Engineer: The target is the Clp protease adapter ClpS from Pseudobdellovibrionaceae: MTRTGIETEDQIQEQTTKPKMFVVFVHNDPVTPRGFVVEVLTRYFQKNAEQATQIMMTAHTQGMGAVGVYTLEIAETRSSIANQYAREQGFPLHFSVQEEDQK

The starting nanobody, numbered sequentially like the target, is: QVQLQESGGGLVQAGGSLRLSCAASGRTDSIGSVGWFRQAPGKEREFVAAINWNDGSTKYVDSVKGRFTISRDNSKNTVYLEMNSLKPEDTAVYYCGALNLPVDSARSRLYYNYWGQGTQVTVSS

A model of the two together, with the target as the first chain:
Amino acid sequence: MTRTGIETEDQIQEQTTKPKMFVVFVHNDPVTPRGFVVEVLTRYFQKNAEQATQIMMTAHTQGMGAVGVYTLEIAETRSSIANQYAREQGFPLHFSVQEEDQK
Amino acid sequence: QVQLQESGGGLVQAGGSLRLSCAASGRTDSIGSVGWFRQAPGKEREFVAAINWNDGSTKYVDSVKGRFTISRDNSKNTVYLEMNSLKPEDTAVYYCGALNLPVDSARSRLYYNYWGQGTQVTVSS
């Protein structure tokens, strides 16, 4: 309970129901070619070549890179489609979904 | 695309001071925040400080509060980290990062997609 009595509880139910946001991450792996990562980012996440390259390089240096911020339904749908495409092409490239860190 | 260049690192005695600079160029209008992170050998890159590009608000990791100050030169696309009262445990490679995602927190290294090459800070006892 965040705060305060009966008044707060009523208002919280009505005024704080914004959708939770989720971050999609792309994960580094030793097998997937850099060009394929860029292709998937541009095709399934609407990144231009410059954005896709920076996300791919972040994944390379940090282990994973943030792709974008979405509602849960969109994050899961795009990640699932991208993962399926990667498997169909024979690569272990992986996209995951995590709730945004609020702190 | 955003390009970041750190400078100002070096060797300093414990108790000393350094000022790091992070010069941003390219599409700097897409920046939401700039953060400083540091990485000691064998450790993950850890959050040090961040400044919000729009409202100028700042955040710090507890271990540097009162010793480090992050600021931005409004006439330049440059962010500074003034480091005072340096300790040997502050020894690390310091990286600046730019965050261009619509997230509420600037503390997570994983949200940053633009990074400089890093500048070494060594604090001798």
């Amino acid at each position: 309970m965040t705060r305060t009595g009966i008044e707060t509880e009523d208002q919280i139910q009505e005024q704080t129901t914004k959708p939770k946001m989720f971050v999609v991450f792309v994960h580094n792996d030793p097998v997937t070619p850099r060009g394929f990562v860029v292709e998937v980012l541009t095709r399934y996440f609407q990144k231009n070549a410059e954005q896709a390259t920076q996300i791919m390089m972040t994944a390379h240096t940090q282990g994973m890179g943030a792709v974008g911020v979405y509602t849960l339904e969109i994050a899961e749908t795009r990640s699932s489609i991208a993962n399926q495409y990667a498997r169909e092409q024979g690569f272990p490239l992986h996209f995951s979904v995590q709730e945004e860190d609020q702190k | 695309q955003v390009q970041l260049q750190e400078s100002g690192g070096g060797l300093v005695q414990a108790g000393g001071s350094l000022r790091l600079s992070c010069a941003a160029s390219g599409r700097t209008d897409s920046i939401g925040s700039v953060g400083w992170f540091r990485q000691a050998p064998g450790k993950e890159r850890e959050f040090v400080a961040a400044i919000n590009w729009n409202d100028g608000s700042t955040k710090y990791v507890d271990s540097v509060k009162g010793r480090f100050t992050i600021s931005r030169d409004n006439s330049k696309n440059t962010v500074y980290l003034e480091m005072n009262s340096l300790k040997p445990e502050d020894t690390a490679v310091y990286y600046c990062g730019a965050l261009n995602l619509p997230v509420d927190s600037a503390r997570s290294r994983l949200y940053y997609n633009y990074w400089g090459q890093g500048t070494q800070v060594t604090v001798s006892s």

How does it sit?

Analyst: Mostly on its CDR3 loop, which reaches the target's strands at Val23, Phe25, Met64, Ala66 and Val69, its helical Gln54, Ile55, Thr58 and Gln62, and its acidic tail at Glu100 and Asp101. Framework Gln1 rests against target Glu50. Every structure and outcome here is computed, not measured.

Engineer: The first mutant changes the binder with Gly32Lys and Asp104Asn. Gly32 has no steady contact; Asp104's backbone hydrogen-bonds to target Glu100, putting like charges close. Is it an upgrade?

Analyst: Yes, a predicted upgrade, and both mutations carry forward. Asn104 adds packing and another hydrogen bond to Glu100, probably helped by losing the repulsion. Lys32 makes no steady contact, though its share isn't isolated.

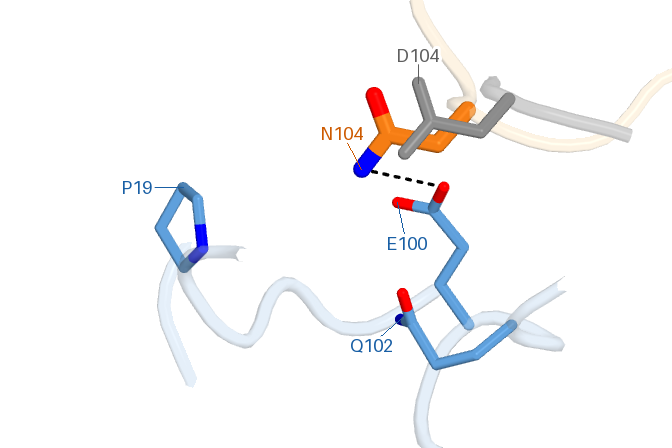
Asp104Asn beside target Glu100 and Gln102, with the old side chain gray, the new orange and target residues blue. In every panel, a dashed line is a polar contact in that particular model; a bond that most other predictions lack is treated as absent in the text.

Engineer: Tyr111Pro and Asn113His? Tyr111 lies against target Val23, Phe25 and Asp101, bonding to Asp101's backbone; Asn113 touches Ile55 and bonds to Thr58 and Ala66. Keep or drop?

Analyst: Drop it; predicted binding falls far below the best design so far. No reliable pose emerges. Proline may cost aromatic packing, and histidine may crowd the helix.

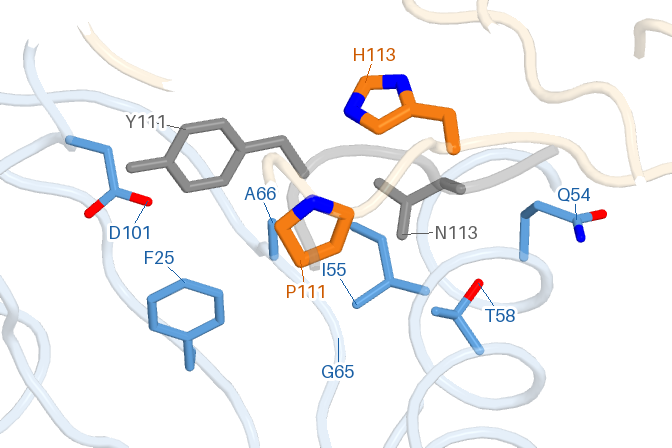
Tyr111Pro and Asn113His overlaid on the earlier pose, near target Phe25, Ile55 and Thr58.

Engineer: Ser105 rests on target Asp101 and Lys103, and Arg109 hydrogen-bonds to Gln62. How would you classify Ser105Asp with Arg109Lys?

Analyst: Detrimental to predicted affinity. Both new residues only graze the target, and binder Asn104 loses a bond to Glu100, although binder Arg27 gains a salt bridge with Glu50. The acidic tail may repel aspartate.

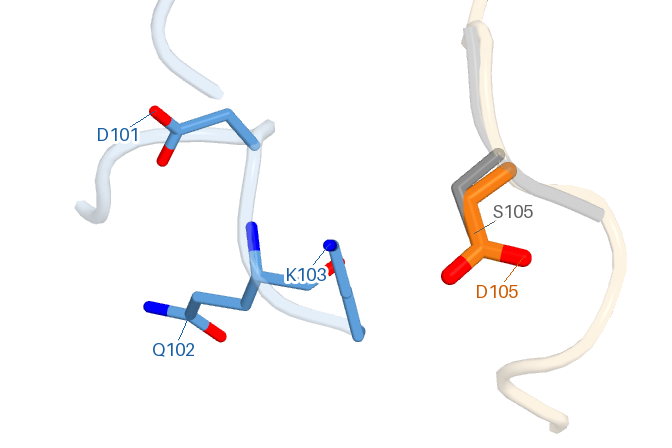
Ser105Asp beside target Asp101 and Lys103.

Engineer: Are Asn100Asp, Leu110His and Asn113Val an upgrade? Asn100 has no steady contact, Leu110 packs against target Phe25 and Met64, and Asn113 meets Ile55, Thr58 and Ala66.

Analyst: Yes, in the model, and all three stay. His110 keeps leucine's contacts, reaches Gln62 and bonds to the backbones of Met64 and Ala66, plausibly anchoring the loop along the strand. Val113 touches Ile55 and bonds to Thr58 through its backbone. Binder Leu101 now meets Val69, while Asp100 stays uninvolved.

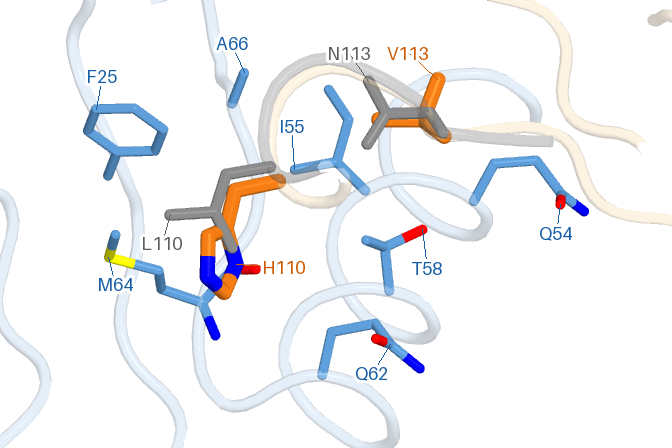
Leu110His and Asn113Val among target Phe25, Ile55, Thr58, Met64 and Ala66.

Engineer: Would you keep Leu101Ile, Val103Thr, Asn104Asp and Arg107Lys? Leu101 contacts target Val69, Asn104 bonds to Glu100 and Gln102, Val103 brushes Val23, Val69 and Glu100, and Arg107 brushes Lys103.

Analyst: No; expected binding suffers badly. The placement becomes uncertain. Restoring a negative charge beside Glu100 is one suspect.

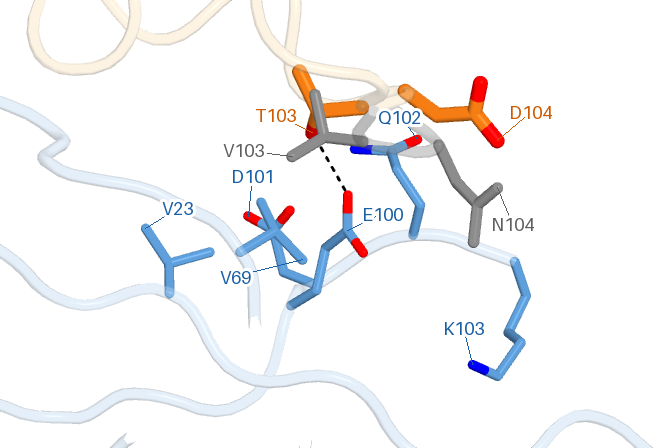
Asn104Asp and Val103Thr near target Val69, Glu100 and Gln102.

Engineer: How do Ser33Ala and Arg109Val rate? Ser33 has no steady contact; Arg109 bonds to target Gln62.

Analyst: Strongly detrimental, as predicted here. Ala33 remains uninvolved, Val109 packs against Gln62 without bonding, and binder Asn104 loses its bond to Gln102. Those changes hardly explain so large a fall.

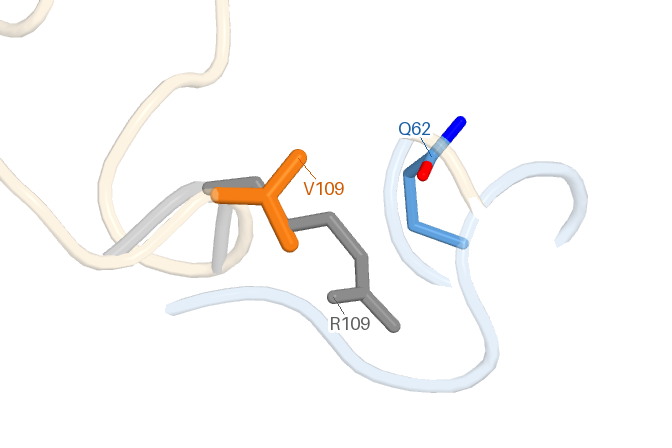
Arg109Val beside target Gln62.

Engineer: Do Leu101Pro, Ser108Asp, Arg109Leu and Tyr111Phe improve things? Leu101 meets target Val69, Ser108 grazes Asp101, Arg109 bonds to Gln62, and Tyr111 holds Val23, Phe25 and Asp101.

Analyst: No, it's a large predicted downgrade. The model finds no convincing arrangement. Phenylalanine lacks tyrosine's hydroxyl, and the added acid may repel Asp101.

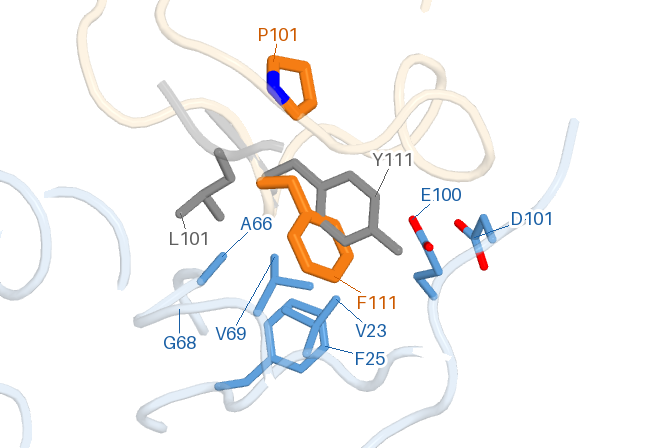
Tyr111Phe and Leu101Pro overlaid on the earlier pose, near target Phe25, Val69 and Asp101.

Engineer: Keep or drop Arg109Ile, His110Asn and Val113Thr? The old residues bond respectively to target Gln62, to Met64 and Ala66, and to Thr58.

Analyst: Drop it; modelled binding weakens. Ile109 only skims Gln62. Asn110 still touches Phe25 and Met64 but loses both bonds to the strand, which may outweigh Thr113's new contacts with Gln54.

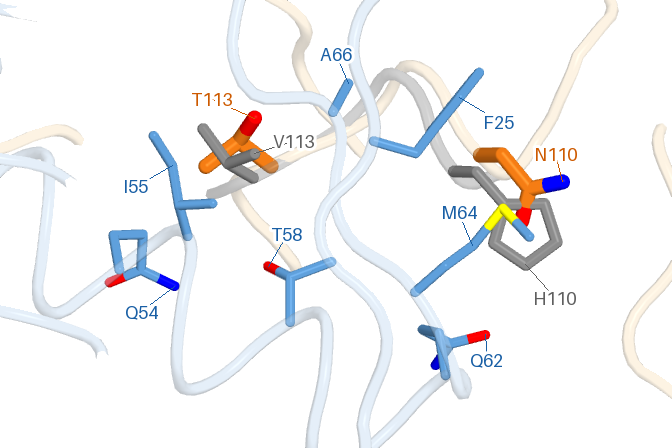
His110Asn and Val113Thr near target Gln54, Thr58, Met64 and Ala66.

Engineer: What class are Ser105Tyr and Tyr111Val? Ser105 touches target Asp101 and bonds to Lys103's backbone; Tyr111 covers Val23 and Phe25.

Analyst: Severely detrimental in the prediction. No dependable pose remains. Valine probably cannot span tyrosine's site, and a ring at 105 may crowd the tail.

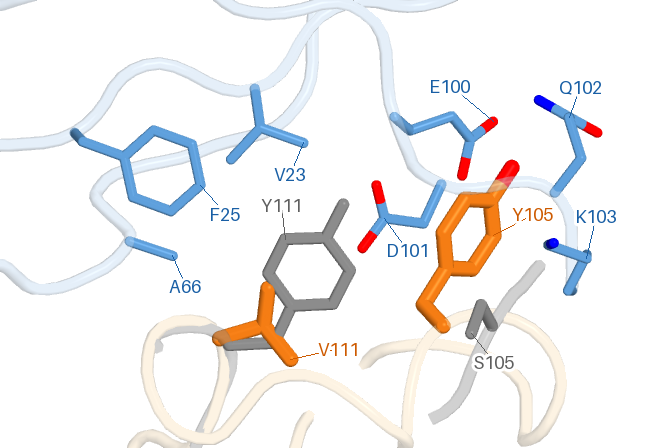
Ser105Tyr and Tyr111Val overlaid on the earlier pose, near target Phe25, Asp101 and Lys103.

Engineer: Is Leu101Arg with Asn104Gly, Tyr112Asn and Tyr114Trp an upgrade? The originals touch target Val69, Glu100 and Gln102, Thr58 lightly, and Gln54, respectively.

Analyst: No, a steep computed downgrade. Its position is unresolved. Arginine seems ill suited to nonpolar Val69, and glycine has no side chain to bond with.

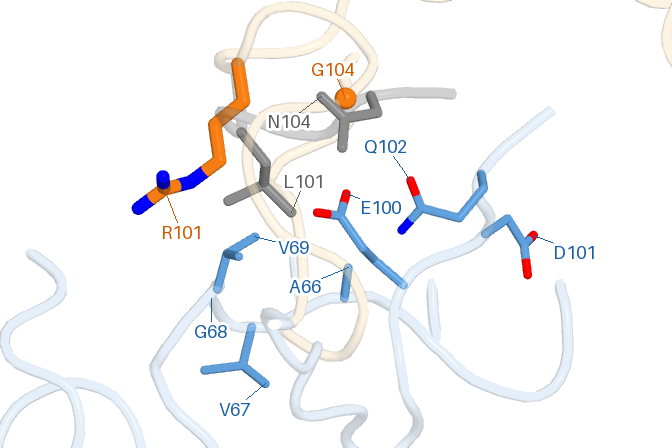
Asn104Gly and Leu101Arg overlaid on the earlier pose, near target Val69 and Glu100.

Engineer: Would you keep Asn104Gln, Tyr111Lys, Tyr112Phe and Tyr114Phe? Asn104 bonds to the target's tail, and the tyrosines meet Val23 and Phe25, Thr58 faintly, and Gln54.

Analyst: Drop it; predicted binding is far worse. The complex is poorly defined, perhaps because lysine brings charge to a hydrophobic patch.

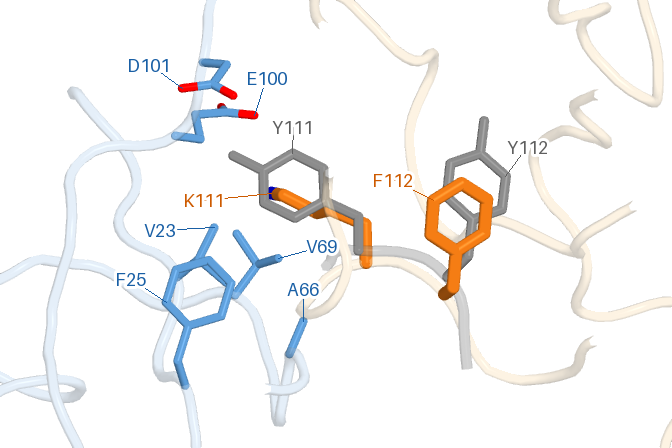
Tyr111Lys and Tyr112Phe overlaid on the earlier pose, near target Val23 and Phe25.

Engineer: Classify Pro102Gly with Tyr111Leu. Pro102 rests on target Val69, and Tyr111 on Val23 and Phe25, bonding to Asp101.

Analyst: Heavily detrimental to computed affinity. No trustworthy pose appears. Glycine may loosen the loop, while leucine offers neither ring nor hydroxyl.

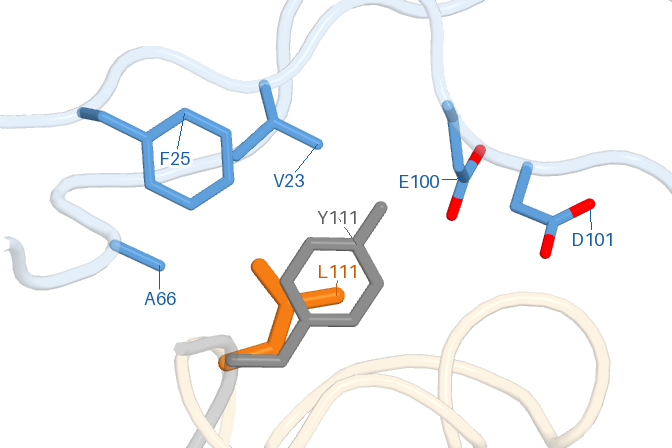
Tyr111Leu near target Val23, Phe25 and Asp101.

Engineer: Are Ser33Ala, Asn54Ser, Val103Leu and Ser108Asn an upgrade? The first two positions have no steady contact; Val103 grazes target Val23, Val69 and Glu100, and Ser108 grazes Asp101.

Analyst: Yes, a predicted upgrade, and all four carry forward. Leu103 packs against Val69 and Glu100, and Asn108 bonds to Asp101, though binder Asn104 loses its Gln102 bond. Longer side chains probably close gaps. Ala33 and Ser54 stay off the interface.

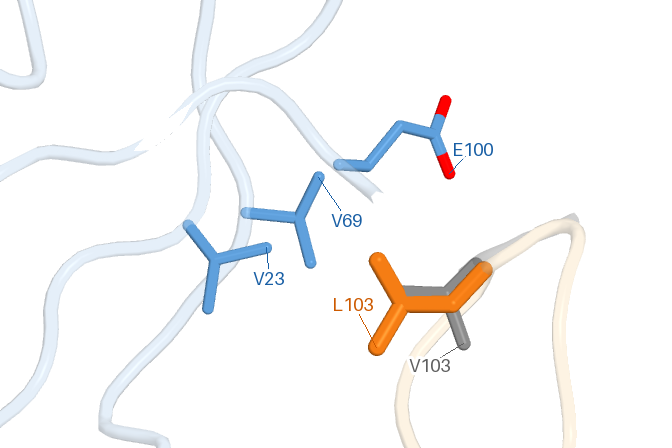
Val103Leu beside target Val23, Val69 and Glu100.

Engineer: Keep or drop Leu101Ile with Pro102Leu? Leu101 now lies against target Ala66, Gly68 and Val69, and Pro102 against Val69.

Analyst: Drop it; expected binding falls sharply. Ile101 retains those contacts, but Leu102 hardly reaches Val69. Losing proline's rigidity or adding isoleucine's branch near the backbone may distort the loop.

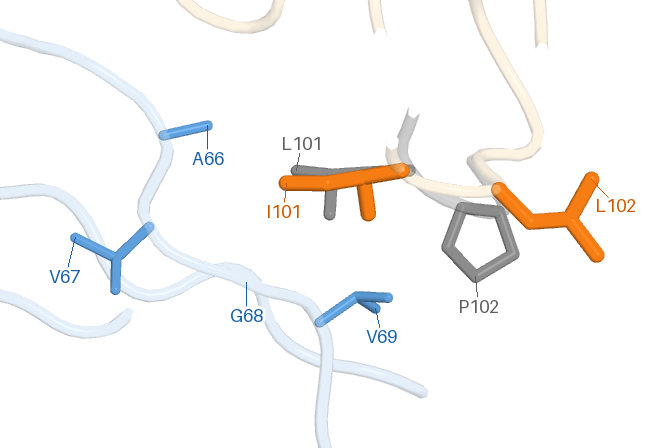
Leu101Ile and Pro102Leu against target Ala66, Gly68 and Val69.

Engineer: How do Leu101Val, Asn104Asp, Ser105Tyr and Arg109Phe rate? The originals contact the target's Val69 strand, Glu100 and Lys103, Asp101, and Gln62, respectively.

Analyst: Very detrimental in the model. The docking is uncertain. Shorter reach at 101 and renewed repulsion at 104 could both contribute.

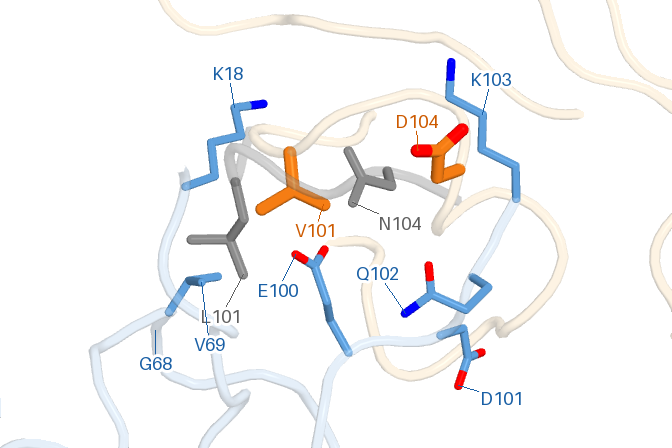
Asn104Asp and Leu101Val overlaid on the earlier pose, near target Val69 and Glu100.

Engineer: Is Leu101Ile with Asn108Pro an upgrade? Leu101 touches target Ala66, Gly68 and Val69; Asn108 bonds to Asp101.

Analyst: No, a major predicted downgrade. No credible pose results. Proline cannot donate a hydrogen bond and may kink the loop, but isoleucine may share the blame.

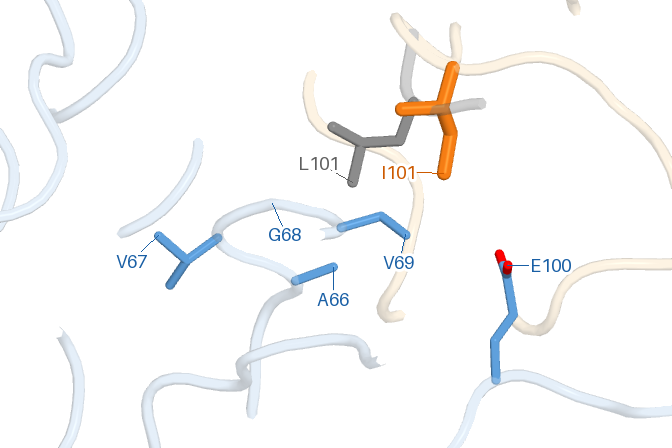
Leu101Ile near target Ala66, Gly68 and Val69.

Engineer: Would you keep Asn52Arg with Arg109Val? Asn52 has no steady contact, and Arg109 bonds to target Gln62.

Analyst: Keep both; predicted binding improves on the best design so far. Arg52 makes no steady contact, Val109 just brushes Gln62, and binder Val113 gains packing against Thr58. The contacts explain little. Arg109Val fared badly in an earlier mutant, so context apparently matters.

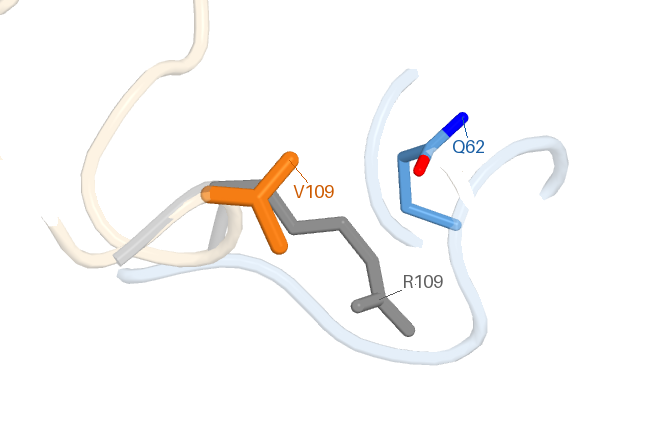
Arg109Val beside target Gln62.

Engineer: Classify Leu101Phe, Asn108Tyr and Val113Ser. Leu101 meets target Gly68 and Val69, Asn108 bonds to Asp101, and Val113 rests on Ile55 and Thr58.

Analyst: Greatly detrimental to expected affinity. The placement is unreliable. The rings may be too bulky, and serine too small and polar for Ile55.

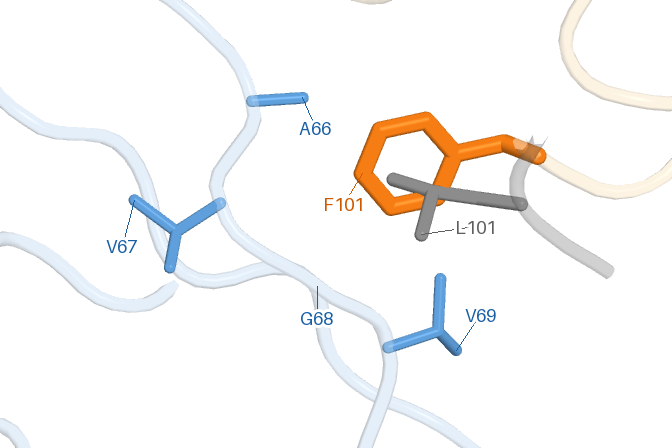
Leu101Phe near target Ala66, Gly68 and Val69.

Engineer: Which design is best overall?

Analyst: The one completed by Asn52Arg and Arg109Val, predicted to bind far better than the start, with a confidently modelled interface: QVQLQESGGGLVQAGGSLRLSCAASGRTDSIKAVGWFRQAPGKEREFVAAIRWSDGSTKYVDSVKGRFTISRDNSKNTVYLEMNSLKPEDTAVYYCGALDLPLNSARNVHYYVYWGQGTQVTVSS

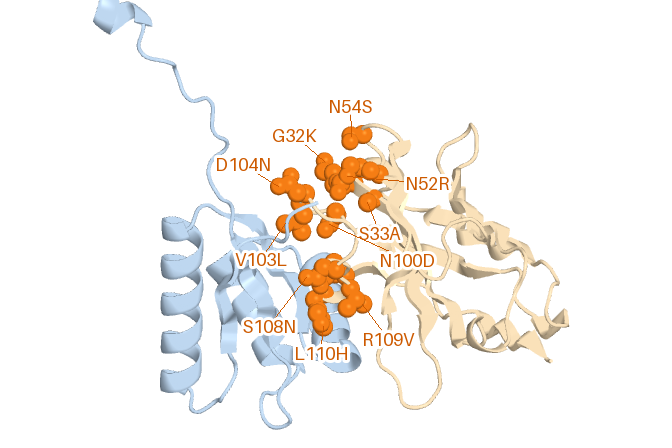
The final complex, target pale blue and binder pale orange, with side chains changed from the start as orange spheres.

Engineer: What does this target want from a binder?

Analyst: The predictions favor a CDR3 that covers its hydrophobic strands and offers neutral hydrogen-bonding groups to its acidic tail. Binder Leu101 and Leu103 cover target Val69, Tyr111 spans Val23, Phe25 and Asp101, and His110 bonds along Met64 and Ala66. Compact Val113 suits Ile55 and Thr58, with Tyr114 against Gln54. Binder Asn104 and Asn108 pair with target Glu100 and Asp101, and small Ser105 fits alongside. Arginine at 109 appears dispensable in some contexts.

They disfavor acids at binder positions 104, 105 and 108, new prolines in the loop, and replacing Leu101, Pro102 or Tyr111. Mutations always come in groups here, so each single-position preference remains an inference.